# Designing a nanobody against a bacterial aminotransferase

The target is a bacterial aminotransferase class I/classII large domain-containing protein, possibly just one domain of it.

Target sequence: MTVGRQQLSALAERLGLSCLPSATNFVNIDVGDGERARQILQQLLERDIFVRMPSKPPGDRCIRVTIGHAEDHEILIDALAEILNGLPG

Starting nanobody, numbered sequentially like the target: QVQLQESGGGLVQSGGSLRLSCAASRNTIILNYMGWYRQAPGNQRELVASIHISGKTEYVDSVKGRFTISRDIAENTVYLQMNSLNPEDTAVYYCKGEALINKQRQDYWGKGTQVTVSS

The predicted pose of the binder on its target:
Amino acid sequence: MTVGRQQLSALAERLGLSCLPSATNFVNIDVGDGERARQILQQLLERDIFVRMPSKPPGDRCIRVTIGHAEDHEILIDALAEILNGLPG
Amino acid sequence: QVQLQESGGGLVQSGGSLRLSCAASRNTIILNYMGWYRQAPGNQRELVASIHISGKTEYVDSVKGRFTISRDIAENTVYLQMNSLNPEDTAVYYCKGEALINKQRQDYWGKGTQVTVSS
């Protein structure tokens, strides 16, 4: 879990995003605001990538990703990069 | 849009080394791949090395073990370390960036930098 958490956090950083501190089996990736998080969540769902959105601040501007295998993280990072490129700001 | 600028080319003797750099302009477009291509006179442009945003790399067989591609996210820059150069490596080297936007691939190219390896 530690290696997978570190990989996922590093991948989010490569996209210009940051993560909330976590010792769990998931990582909260801060995407800036809740409307943006909802748009990202919906577009990930359209690609059969399932993430969650925490309800309480500051998690309500994050997407919550379960730590998985490296291959799963690579699929996620490509989809995230594409979605971010298509969103304003 | 995304502007790519190569540097580090030049003249070097066989067996020598060069380090190429390619800086991507400050922009909001995330590049899934960055890479280096080369074109010698009379030849088609060919892939030399590429690096995915995840850090995965790919090399053409003729440069494996001699060239190393790397990426510095903070500097928005990709590098090609070229060791054990030989005259067959002489070419114009182009930086390429690739992005997906709305399910369409967008390609960005630098203007190229000359590498000449003398015997």

All structures here were computed, and every outcome reflects the score of a predicted interface rather than a measurement.

## CDR2 and CDR3 against the target's helices

The first step combined I53L in CDR2 with L100F in CDR3. The nanobody's Ile53 lay against the target's Arg14 and Ile77, and its Leu100 against Glu82. The variant scored about level with the starting design, which remained the incumbent. Leu53 leaned on the target's Leu15 instead, while Phe100 reproduced leucine's contacts.

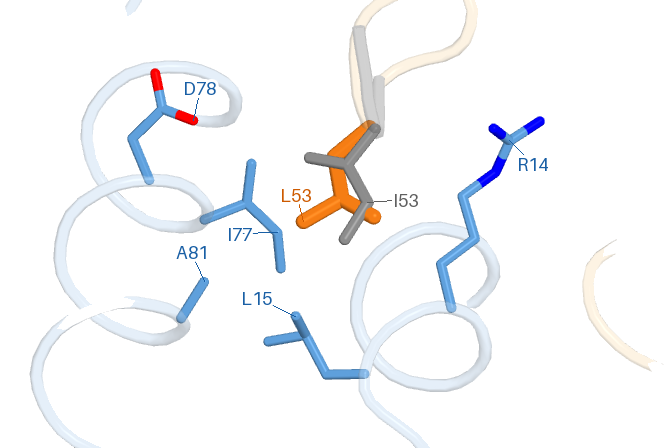
I53L near the target's Arg14, Leu15 and Ile77, with the old side chain gray, the new one orange and target residues blue. Here and below, any dashes link polar atoms that lie close in one sampled model; the text follows the consensus of the predictions, so the two can differ.

Next came I53T alone, replacing the isoleucine beside the target's Arg14 and Ile77. It was predicted to bind worse, and the model could not place it reliably. Threonine is shorter and carries a hydroxyl, probably a poor match for this largely nonpolar patch.

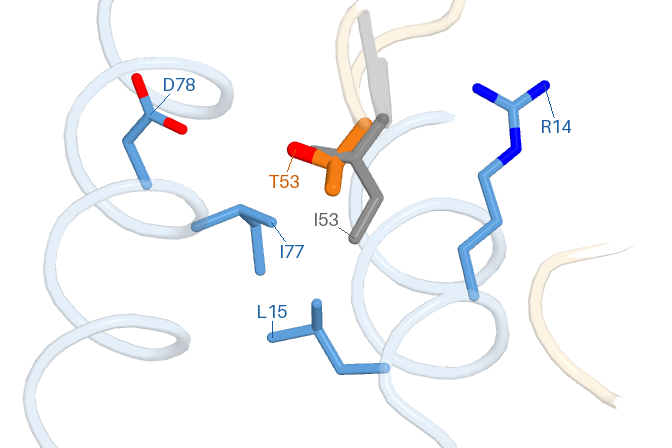
I53T beside the target's Arg14, Leu15, Ile77 and Asp78.

L100Y replaced the leucine that rested on the target's Glu82 and hydrogen-bonded through its backbone to Asn85. The score was essentially unchanged. Tyrosine kept both contacts, so an aromatic ring apparently added little.

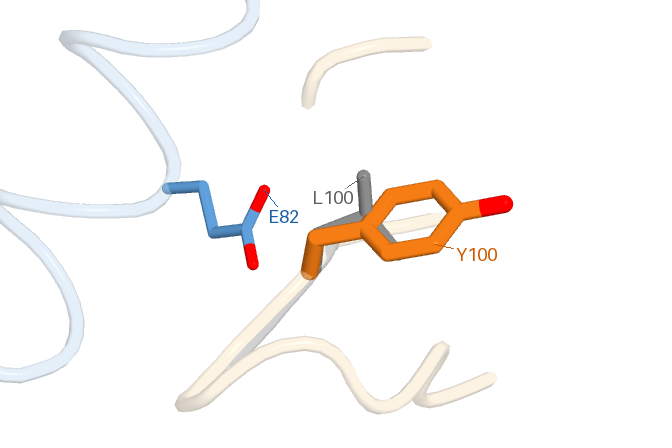
L100Y beside the target's Glu82.

## The loops around Leu15 and Asn85

T28I, I30Q and A99D arrived together. The nanobody's Thr28 and Ala99 only grazed the target's Asn85, but Ile30 nestled among Leu15, Ala81 and Leu84. This variant scored far below the incumbent and had no dependable binding geometry. A polar amide in that hydrophobic cluster is a plausible cause, though the other changes may have contributed.

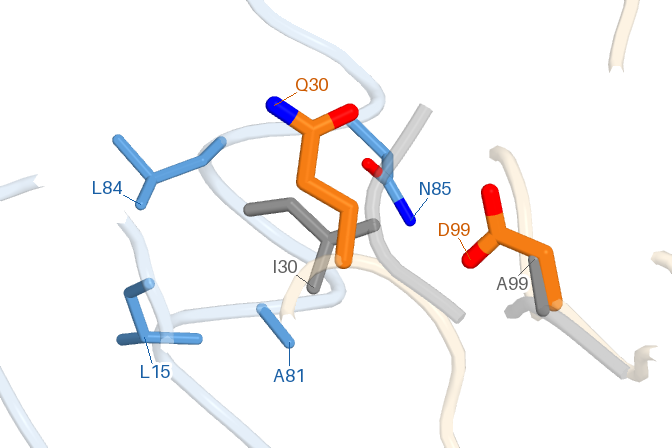
I30Q and A99D, laid onto the incumbent's pose, near the target's Leu15, Ala81, Leu84 and Asn85.

I29Q and G55A altered two peripheral nanobody residues, which brushed the target's Asn85 and Arg14 respectively. The pair was inferior by the score. Gln29 sat more closely against Asn85, but the nanobody's Ser54 lost its packing on the target's Glu74. Perhaps replacing the flexible glycine next door disturbed CDR2.

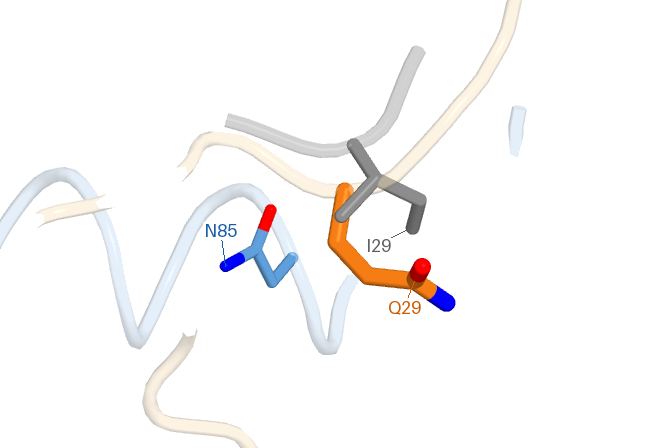
I29Q beside the target's Asn85.

The following step paired I30Y, at the target's Leu15, Ala81 and Leu84 cluster, with G55K, at the fringe of Arg14. The result was expected to be a weaker binder, and its placement was uncertain. Tyrosine may be too bulky for the cluster, or lysine may be repelled by the arginine.

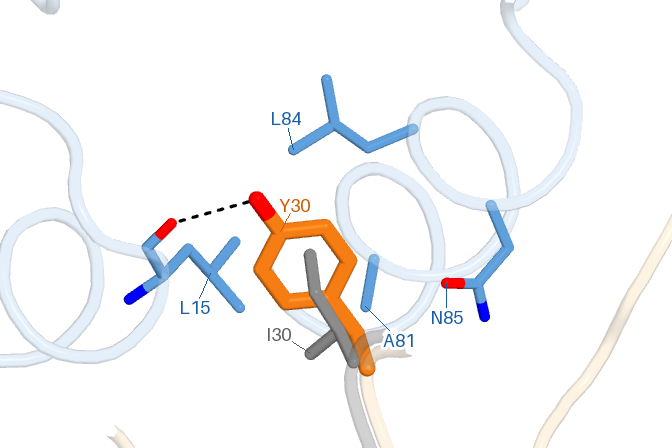
I30Y among the target's Leu15, Ala81, Leu84 and Asn85.

I53G removed the side chain lying on the target's Arg14 and Ile77, while I101L and N102S changed CDR3 residues that skimmed Glu82, Asn85 and Gly86. Predicted binding was far worse, with no trustworthy pose. Lost packing at position 53 is the likeliest explanation, although this step did not isolate it.

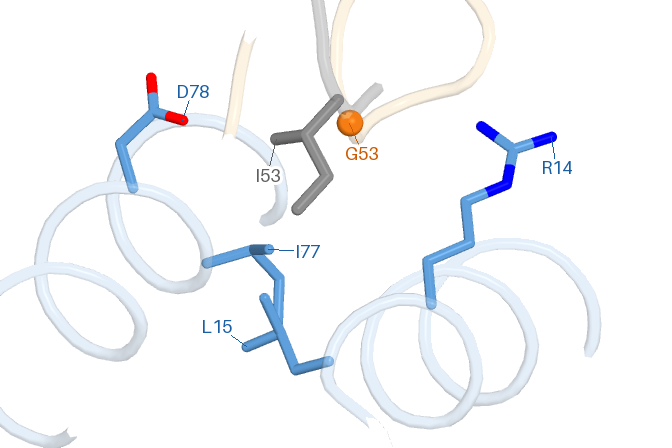
I53G near the target's Arg14, Leu15, Ile77 and Asp78.

Then came I29L, I30L and S54E. The nanobody's Ile29 lightly touched the target's Asn85, Ile30 filled the hydrophobic cluster, and Ser54 lay against Glu74. The combination fell far below the incumbent in score and yielded no convincing complex. Glutamate beside Glu74 would bring like charges together, and leucine's different branching might also fit the cluster poorly.

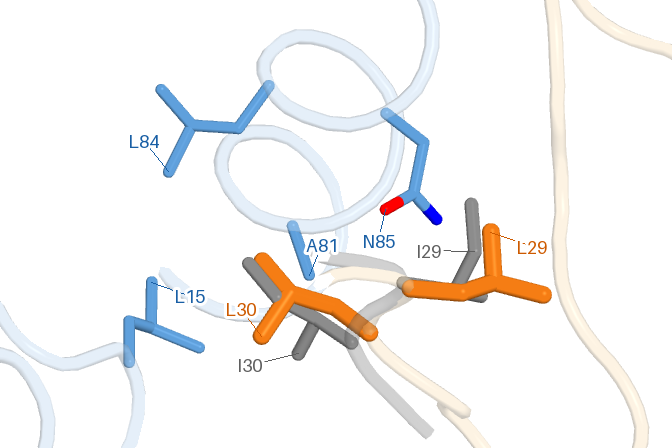
I30L and I29L near the target's Leu15, Ala81, Leu84 and Asn85.

T28R lengthened a CDR1 residue that hardly reached the target's Asn85. It was predicted to bind better and became the incumbent. Arg28 hydrogen-bonded to the backbone of the target's Leu87, just past the end of a helix. Carbonyls are often exposed at such ends, which probably suits a long, positively charged donor.

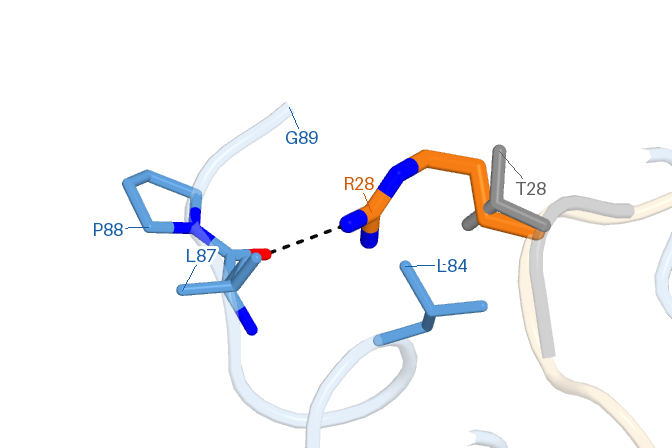
T28R near the target's Leu84, Leu87, Pro88 and Gly89.

## Arg14 and the acidic face

I53Y was tried with K103N. The nanobody's Ile53 packed against the target's Arg14, and Lys103 made a backbone hydrogen bond to Glu82. The variant was expected to be a much weaker binder. Yet Tyr53 reached the target's Leu15, Ile77 and Ala81, with hydrogen bonds to Ile77 and Asp78, and Asn103 kept the backbone bond. These contacts do not explain the drop, though losing a positive charge near Glu82 may have mattered.

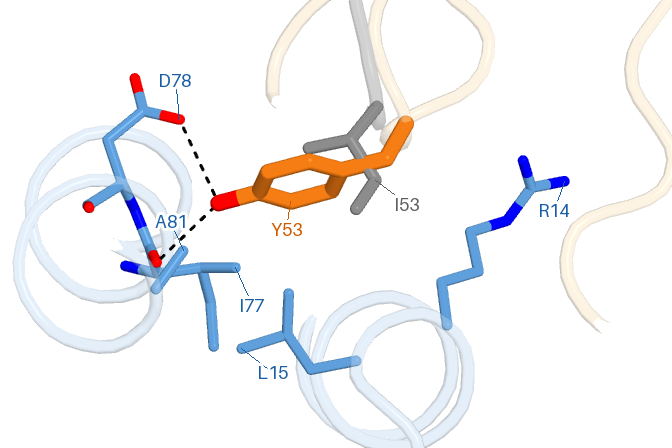
I53Y among the target's Arg14, Leu15, Ile77, Asp78 and Ala81.

H52Q and G55Q replaced a histidine hydrogen-bonded to the target's Asp78 and the glycine near Arg14. Together they scored below the incumbent. Gln55 settled against Arg14, but Gln52 found no lasting partner. The nanobody also lost Asn32's bond to Asp78, Ser54's bond to Arg14 and Lys56's packing on Glu74, suggesting that CDR2 had shifted.

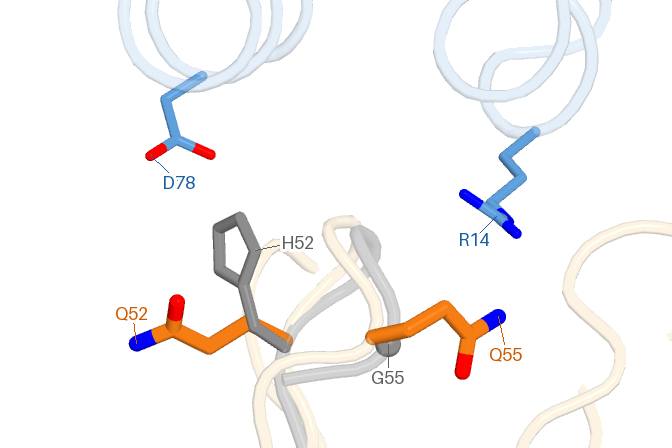
H52Q and G55Q near the target's Arg14 and Asp78.

N32Q and L100R changed the asparagine bonded to the target's Asp78 and the leucine resting on Glu82. This pair was superior by the score and was carried forward. Gln32 bonded to both the side chain and backbone of Asp78 and packed against Ala81, while Arg100 added a salt bridge to Glu82. The nanobody's His52 and Ile53 also gained packing on Asp78 and Leu15 respectively. Longer reach and complementary charge could both have helped.

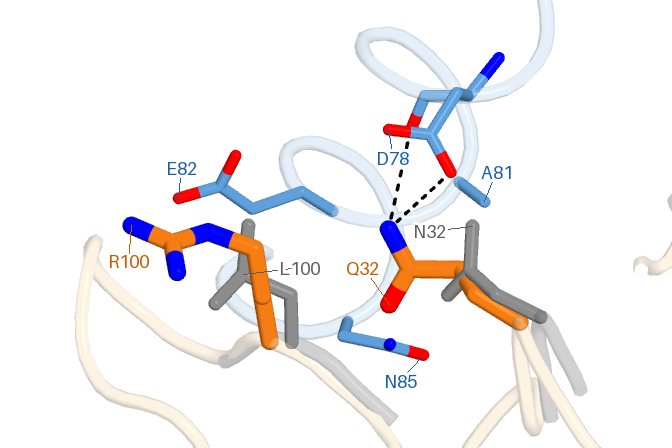
N32Q and L100R facing the target's Asp78, Ala81, Glu82 and Asn85.

I29W was combined with I53T. The nanobody's Ile29 now lay against the target's Asn85, and Ile53 against Arg14 and Leu15. The design was predicted to bind far worse. Trp29 still touched Asn85, but Thr53 stopped packing on Arg14. Gln32's bonds to Asp78 and Arg100's salt bridge also vanished. Threonine had hurt on its own earlier, so it probably shared the blame.

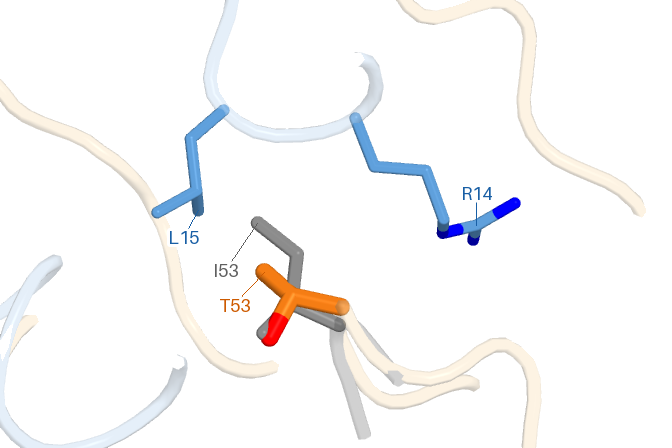
I53T beside the target's Arg14 and Leu15.

A99R enlarged a CDR3 alanine that scarcely met the target's Asn85. By the score it was greatly inferior. Arg99 packed on Asn85 and neighboring Ile101 reached Gly86, but the nanobody lost Ile30's contact with Leu15, Ile53's packing on Arg14 and one Gln32 bond to Asp78. The extra bulk may have levered the other loops out of position.

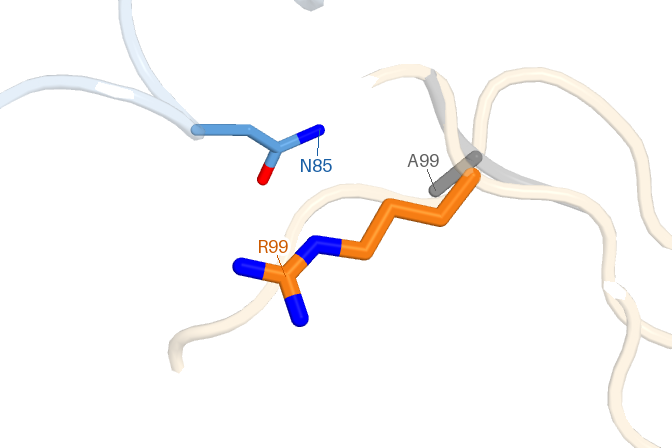
A99R beside the target's Asn85.

## Across the loops, from Glu74 to Gly86

I29T, Q32N and I53L altered residues touching the target's Asn85, Asp78 and Ala81, and Arg14 and Leu15, respectively. The variant was expected to be a weaker binder. Thr29 only skimmed Asn85, Asn32 kept just its side-chain bond to Asp78, and Leu53 only its backbone bond to Arg14. The cost was probably a looser fit spread over these sites.

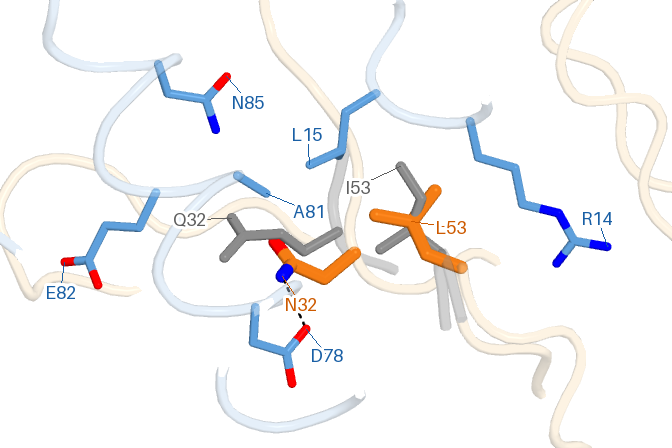
Q32N and I53L near the target's Arg14, Leu15, Asp78 and Ala81.

Another step joined I53V, K56P and N102R. The nanobody's Ile53 lay on the target's Arg14 and Leu15, Lys56 formed a salt bridge with Glu74, and Asn102 brushed Glu82 and Gly86. This design scored above the incumbent and replaced it. Val53 kept the Leu15 contact, Pro56 packed on Glu74 without a salt bridge, and Arg102 lay against Gly86 and bonded to its backbone. That new bond or a stiffer CDR2 might explain the gain, but no change was tested alone.

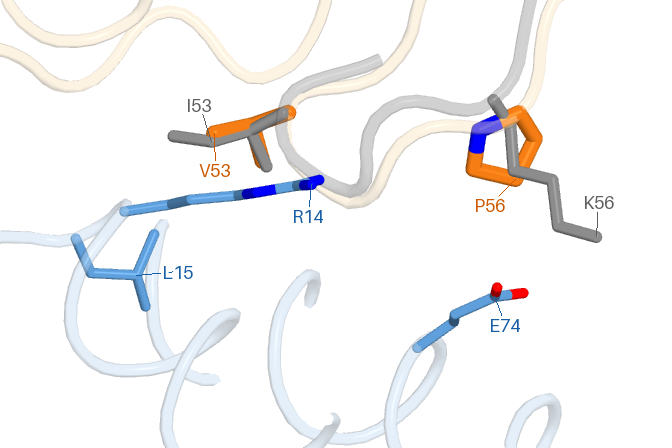
I53V and K56P near the target's Arg14, Leu15 and Glu74.

G55L, P56L and I101T replaced the glycine near the target's Arg14, the proline on Glu74 and an isoleucine now resting on Asn85. The score dropped far below the incumbent's. Leu55 packed on Arg14 and Thr101 stayed on Asn85, but Leu56 largely lost Glu74. The nanobody's Arg102 paired with the target's Glu46 while approaching the like-charged Arg47. Arg28, Ile29 and Gln32 each lost a contact, suggesting a broader shift.

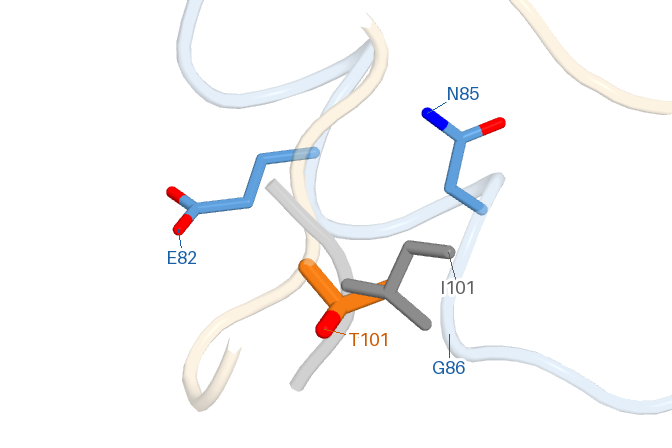
I101T near the target's Glu82, Asn85 and Gly86.

## What this target wants

The best design carried T28R, N32Q, I53V, K56P, L100R and N102R. It was predicted to bind far better than the starting nanobody, with a confidently modelled interface.

Final sequence: QVQLQESGGGLVQSGGSLRLSCAASRNRIILQYMGWYRQAPGNQRELVASIHVSGPTEYVDSVKGRFTISRDIAENTVYLQMNSLNPEDTAVYYCKGEARIRKQRQDYWGKGTQVTVSS

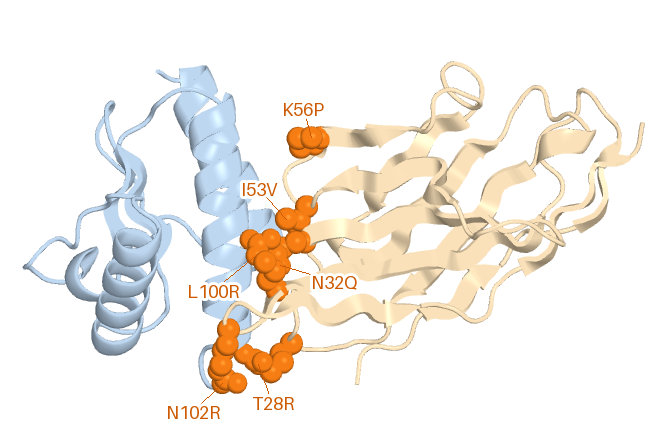
The final complex, with the target pale blue, the nanobody pale orange and the changed side chains as orange spheres.

The predictions favor a compact hydrophobic center: the nanobody's Ile30 among the target's Leu15, Ala81 and Leu84, and a nonpolar residue such as valine or isoleucine at position 53, beside Arg14 and Leu15. Around it they favor hydrogen-bond donors and positive charge. In the final model, the nanobody's Gln32 and His52 held the target's Asp78, and Arg100 bridged Asp78 and Glu82. Arg28 and Arg102 bonded to the target's backbone between Leu84 and Leu87, with T28R the only gain traced to a single change. Proline at position 56 could face Glu74 without a salt bridge.

The predictions argue against threonine at position 53 and a bulky arginine at 99. Replacing Ile30, His52 or Gly55, or putting an acid at 54, also looked unfavorable, though these were only tried in combinations. New contacts were no guarantee of a better score, especially when established ones disappeared elsewhere.